A nanobody against a DUF4286 domain-containing protein

The surface that this nanobody covers on its target, a DUF4286 domain-containing protein from Bacteroidota, consists mostly of β-strands and neighbouring loops, with a small contribution from a helix. The strands present both hydrophobic and polar side chains, and one loop is rich in acidic residues.

Target sequence: MDMIQYNVTINIENDVLEEWMQWMRTEHIPSVMKTGIFLSYRIAELLAPIDPEQEGSTFSFQYFCHSIEDYNRYENEFAPALRAETTAKYGNKIVAFRSIMQIWEEGSAQ

Starting nanobody sequence: QLQLVESGGGLVQAGGSMRLSCAASGSISERIIGWHRQAPGKQRELVAAIFDGLTVYDDSVKGRFTISRDNTKNTVYLQMNSLKVEDTAVYYCARGRSADGDYDYWGQGTQVTVSS

Folding the sequences together gives this model.
Amino acid sequence: MDMIQYNVTINIENDVLEEWMQWMRTEHIPSVMKTGIFLSYRIAELLAPIDPEQEGSTFSFQYFCHSIEDYNRYENEFAPALRAETTAKYGNKIVAFRSIMQIWEEGSAQ
Amino acid sequence: QLQLVESGGGLVQAGGSMRLSCAASGSISERIIGWHRQAPGKQRELVAAIFDGLTVYDDSVKGRFTISRDNTKNTVYLQMNSLKVEDTAVYYCARGRSADGDYDYWGQGTQVTVSS
Repeated sequence: MDMIQYNVTINIENDVLEEWMQWMRTEHIPSVMKTGIFLSYRIAELLAPIDPEQEGSTFSFQYFCHSIEDYNRYENEFAPALRAETTAKYGNKIVAFRSIMQIWEEGSAQ
Repeated sequence: QLQLVESGGGLVQAGGSMRLSCAASGSISERIIGWHRQAPGKQRELVAAIFDGLTVYDDSVKGRFTISRDNTKNTVYLQMNSLKVEDTAVYYCARGRSADGDYDYWGQGTQVTVSS
């Protein structure tokens, strides 16, 4: 399987979480999807493990695309502007950690 | 006024190992810590970054370098194995909100020299 997961782990201050998540859902994620690079996305909240010193809430925004070549196109052509948008609006309220994963397998219980 | 102090650099033969330390004078929780390097005549580049147990690596060091954090000591480490001459650089520790260059504190750097 050549599917790639682009994972954005974000820690967000709790007092702006609702506003930020609404902005993510209605503005930012749609802009990321409009690039045509990603086939789908998933939003997950990190419940464990949690660094005891961590404040705020941590979410994983997972975007899926066909290949590392598609991700590289996203990174080179679209990512700088989209990341600048996030920084301009929420830069002092979030910490963002990005990782790229090769999906090896997906299965289901039978 | 957070201070980041790198240590552990020096001269090592190719194929050897070395561990760098980045000691922080205050809390580094809720932030990304990144190791960067700058070879002579080159731009500073990210080598590895860590956030809350999650790690990323530049392709040139994957499988050879390991970044880790000791929460009890406010210290981040870079274990460098199978060193190559092209790993020769000044290595810097930095703290920020994004590995993409949003770093607000930098250490002074420590020289790593890999000889053949």

All structures and outcomes here are computed, and none is measured in an assay. Numbering runs sequentially along each chain and follows no antibody scheme. Each design is made from, and compared with, the best so far, called the baseline.

The first design carries Arg97→Ala in CDR3, the binder's third recognition loop, and is dropped: it is predicted to bind far worse. Arg97 hydrogen-bonds to the backbone of target Asn92 and Ile94, lies against Asn92 and Val95, and pairs its own backbone with that of Ala96. The alanine variant cannot be placed on the target with confidence, which suggests that the long side chain helps anchor the complex.

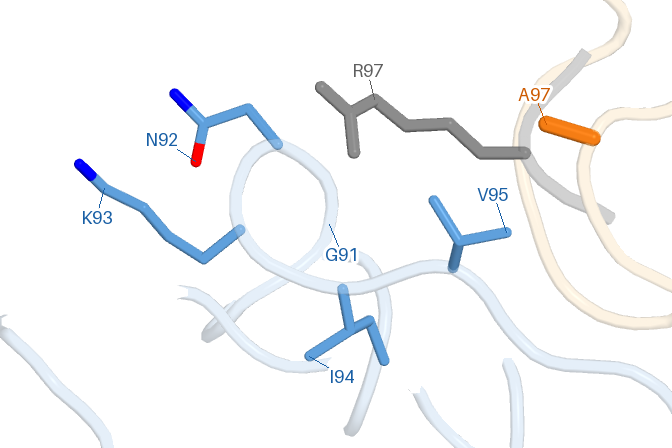
Arg97→Ala beside target residues Gly91 to Val95, with the old side chain gray, the new one orange and the target's residues blue. Throughout, dashed lines are the polar contacts of just the one model drawn; the text goes by what most predictions agree on, which may be fewer bonds.

With Arg97→Ser, predicted binding moves sharply downward. Serine can form hydrogen bonds, but it is probably too short to reach arginine's partners or cover target Val95. Again no reliable binding arrangement emerges.

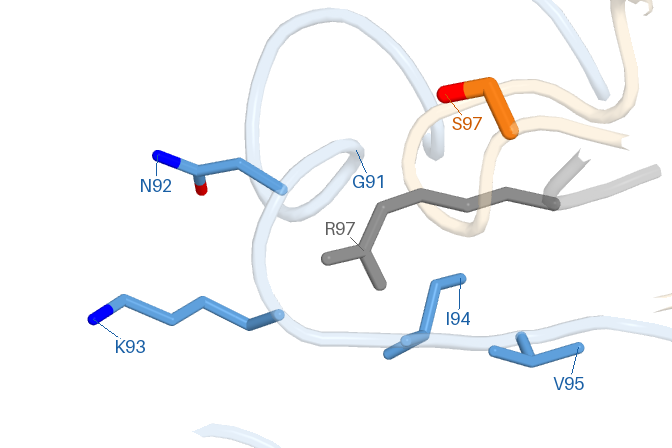
Arg97→Ser, laid onto the earlier design's pose, near target Asn92, Ile94 and Val95.

For Arg97→Ile, we would expect binding much weaker than the baseline's. Isoleucine offers hydrophobic bulk, but it branches close to the backbone and has no polar tip. The nanobody's position is too uncertain to assign new contacts, and the starting sequence remains the baseline.

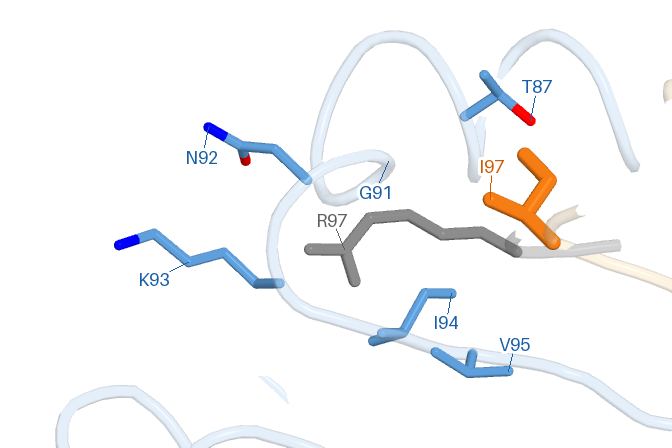
Arg97→Ile with target Thr87 and Gly91 to Val95.

The takeaway for Ala99→Gln, also in CDR3, is that predicted binding improves. Alanine only grazes target Ala96, whereas glutamine rests on Phe97 and Arg98 and hydrogen-bonds to the Arg98 backbone. Its added reach and terminal amide appear to engage surface that alanine leaves unused. Gln99 joins the baseline.

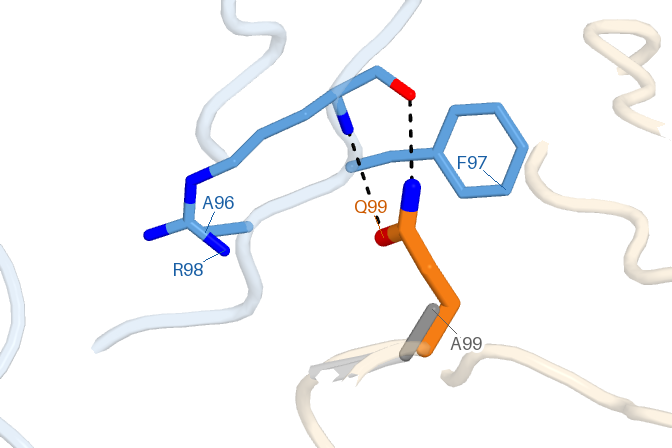
Ala99→Gln with target Ala96, Phe97 and Arg98.

The design combining Ile32→Leu in CDR1 with Ile50→Val in CDR2 is set aside, as it is predicted to bind worse. Leu32 still meets target Val95 and Phe97, while Val50 gives up a marginal contact with Phe97. Elsewhere, binder Val56 leaves target Ser99, and binder Ser98 loses its hydrogen bond to target Arg98. Altered shape may shift the fit, but the effects of the two mutations cannot be separated.

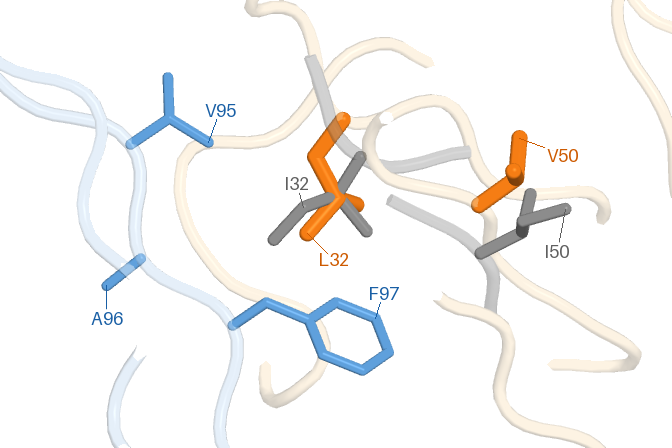
Ile32→Leu and Ile50→Val with target Val95, Ala96 and Phe97.

For Gly96→Asp in CDR3, the direction of predicted binding is downward. Neither residue makes lasting contact with the target, yet binder Ser98 loses its hydrogen bond to target Arg98, and binder Asp100 its salt bridge to target Arg83. The effect is presumably indirect: glycine may permit a loop shape that a larger, charged residue disturbs.

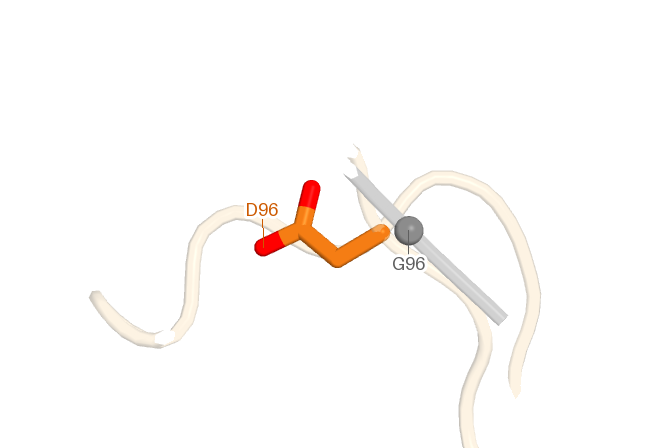
Gly96→Asp, with no target residue close enough to be drawn.

With Arg97→Asn, binding is expected to be weaker than the baseline's. The backbone pairing with target Ala96 survives, but the shorter side chain loses the contacts with Asn92, Ile94 and Val95. CDR1 picks up contacts with target Asn11, Asp51 and Glu53, while binder Leu54, Val56 and Ser98 lose theirs with target Thr9, Ser99 and Arg98, respectively. The nanobody seems to settle differently without the arginine.

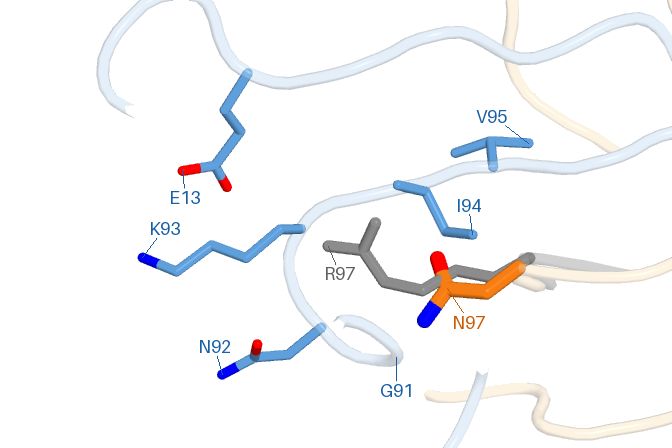
Arg97→Asn with target Glu13 and Gly91 to Val95.

The result for Arg97→Gln is that modelled binding deteriorates. Glutamine keeps the pairing with target Ala96 and finds a hydrogen bond to the Gly91 backbone, but reproduces none of arginine's other contacts. Binder Ser29 gains contact with target Asp51 as binder Val56 parts from target Ser99. A polar tip alone appears insufficient.

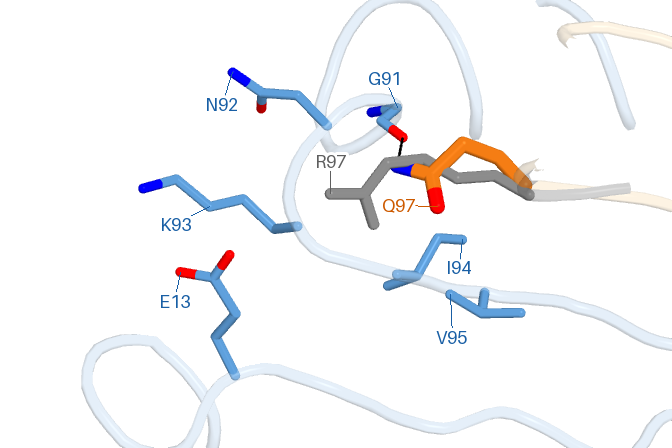
Arg97→Gln near target Glu13, Gly91, Asn92 and Val95.

The Arg97→Met design is dropped, with poorer predicted binding. Methionine preserves the packing against target Asn92 and Val95 and the pairing with Ala96, losing only the hydrogen bonds to the Asn92 and Ile94 backbone. This is the clearest sign that arginine's charged, hydrogen-bonding head matters in addition to its long stem.

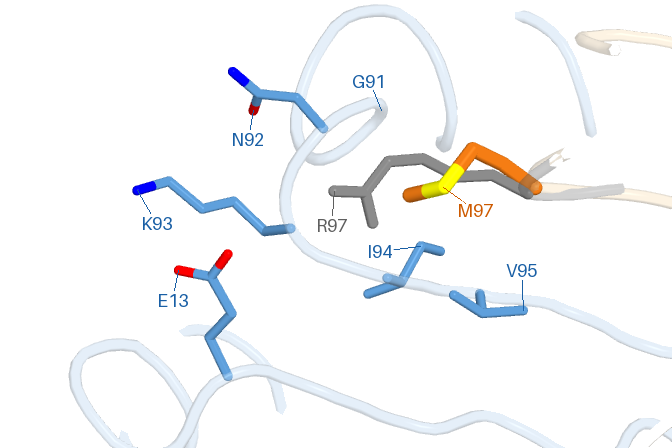
Arg97→Met near target Glu13, Asn92, Ile94 and Val95.

With Glu30→Ser in CDR1, predicted binding moves upward. In the baseline, Glu30 hydrogen-bonds to target Asn11 and leans on Gln54, but its negative charge lies close to that of target Asp51. Serine instead bonds to the backbone of target Glu55, and neighbouring binder Ser29 gains packing on Glu53 and a hydrogen bond to the Gln54 backbone. Removing the charge plausibly lets CDR1 sit more comfortably against the acidic loop. Ser30 is carried forward with Gln99.

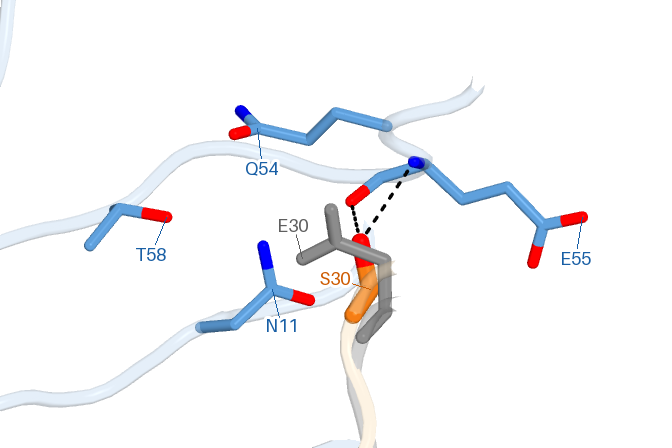
Glu30→Ser with target Asn11, Gln54, Glu55 and Thr58.

For Ala49→Val in CDR2, we would expect binding far weaker than the baseline's. Both residues merely brush target Phe97. The differences appear in CDR1, where Ser27 and Ser29 lose their hold on target Glu53, Ser29 moves against Asp51 and Gln54, and Ser30 meets Asn11. These exchanges do not explain so large a loss, although valine may crowd the nanobody's own structure.

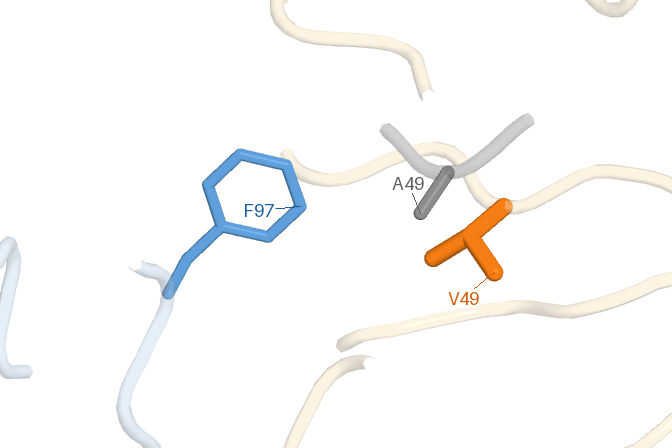
Ala49→Val beside target Phe97.

The takeaway for Ile32→Thr is that computed binding deteriorates. Isoleucine spans target Val95 and Phe97, while the smaller, more polar threonine reaches only Phe97. Binder Arg31 comes to rest on Val95, apparently without making up for the lost hydrophobic cover.

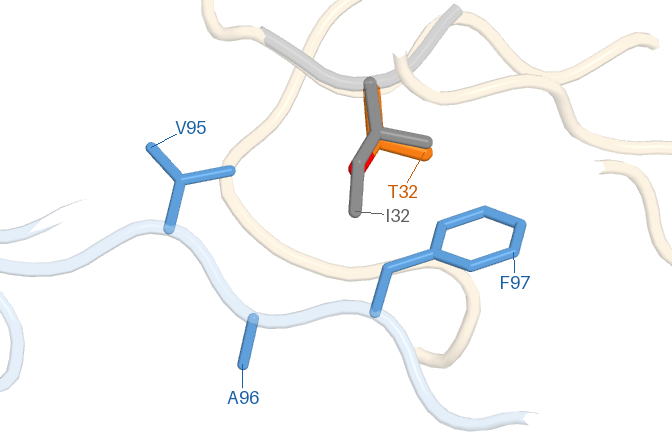
Ile32→Thr with target Val95, Ala96 and Phe97.

The design with Leu54→Ile in CDR2 is not kept, since it is predicted to bind worse. Both isomers contact target Thr9 and Phe97, and a close approach between binder Asp52 and target Asp51, both negative, even disappears. The contacts leave this result unexplained; leucine's branching may simply fit better.

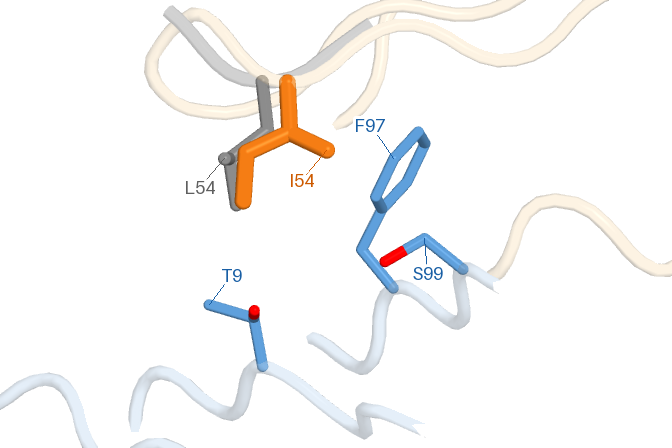
Leu54→Ile with target Thr9, Phe97 and Ser99.

For Arg31→Tyr in CDR1 together with Asp52→Leu in CDR2, the direction of predicted binding is upward. Tyrosine lies against target Val95, which arginine scarcely reaches. Leu52 only skims target Leu46, Gln54 and Thr58, but it removes a negative charge from beside Asp51. A salt bridge from binder Arg69 to that aspartate is lost. Better packing, reduced repulsion or both could account for the gain, and the two mutations enter the baseline together.

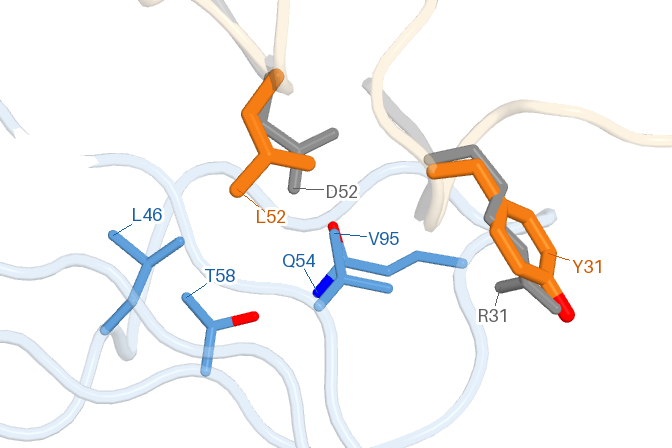
Arg31→Tyr and Asp52→Leu with target Leu46, Gln54, Thr58 and Val95.

With Ser30→Glu and Leu54→Arg combined, binding is expected to fall far below the baseline's. Glu30 touches target Glu55 but trades serine's hydrogen bond for a meeting of like charges. Arg54 keeps contact with target Phe97 and loses Thr9, and binder Asn71, in the framework, loses its hydrogen bond to target Asp51. The earlier comparison at position 30 suggests that glutamate bears part of the cost, though each mutation's share is unknown.

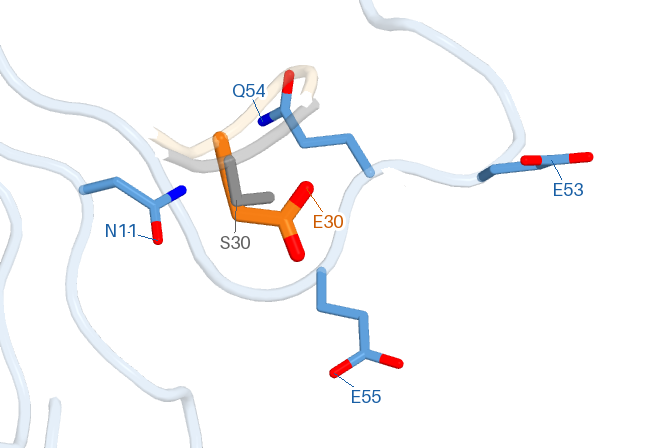
Ser30→Glu with target Asn11, Glu53, Gln54 and Glu55.

The result for Phe51→Val in CDR2 is that predicted binding deteriorates severely. The aromatic ring covers target Thr9, Val95 and Phe97, whereas valine retains only Phe97. Binder Leu52 gains packing on target Thr58, which seems a poor substitute for the ring's broad surface.

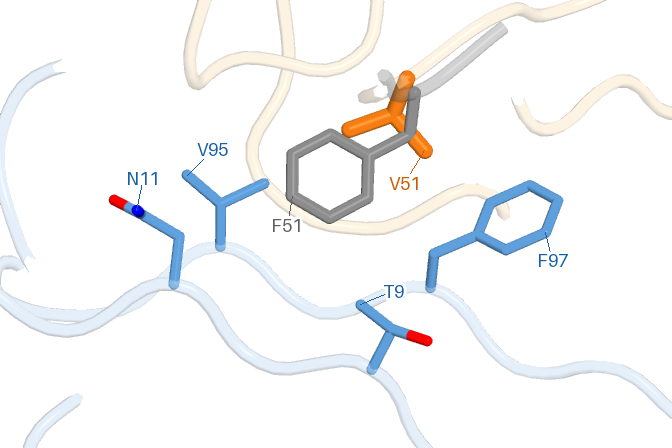
Phe51→Val with target Thr9, Asn11, Val95 and Phe97.

The best design of the series carries Glu30→Ser, Arg31→Tyr, Asp52→Leu and Ala99→Gln. It is predicted to bind far better than the starting nanobody, and its interface is modelled with moderate confidence.

Final nanobody sequence: QLQLVESGGGLVQAGGSMRLSCAASGSISSYIIGWHRQAPGKQRELVAAIFLGLTVYDDSVKGRFTISRDNTKNTVYLQMNSLKVEDTAVYYCARGRSQDGDYDYWGQGTQVTVSS

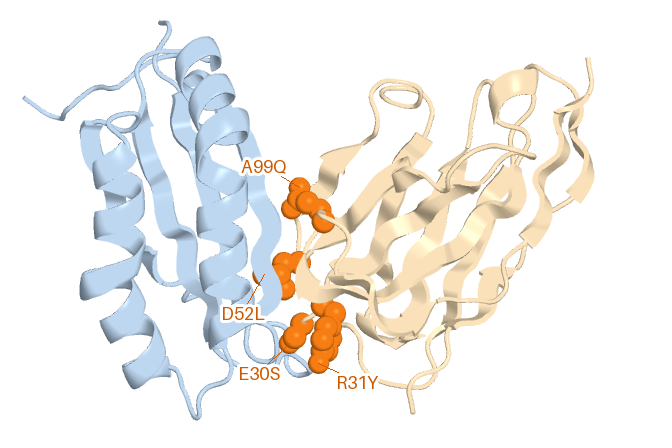
The whole final complex, with the target pale blue, the binder pale orange and the side chains that differ from the start as orange spheres.

The predictions favor a binder that covers target Val95 and Phe97 with well-fitted hydrophobic side chains: a broad aromatic ring at binder position 51, isoleucine at 32 and leucine at 54. Smaller residues at 51 and 32 fare worse, as does even an isomer at 54. In CDR3, they favor long side chains that both pack and hydrogen-bond to the target backbone, namely Gln99 and Arg97, which outperforms every replacement tried. Binder Asp100 adds a salt bridge to target Arg98.

Near the target's acidic loop, from Asp51 to Glu55, the predictions favor small, neutral serine at binder position 30, while Leu52 is supported only as a pair with Tyr31. They argue against placing negative charge beside that loop, and against valine in place of binder Ala49 or aspartate in place of Gly96, where small residues appear to matter despite making little or no contact with the target.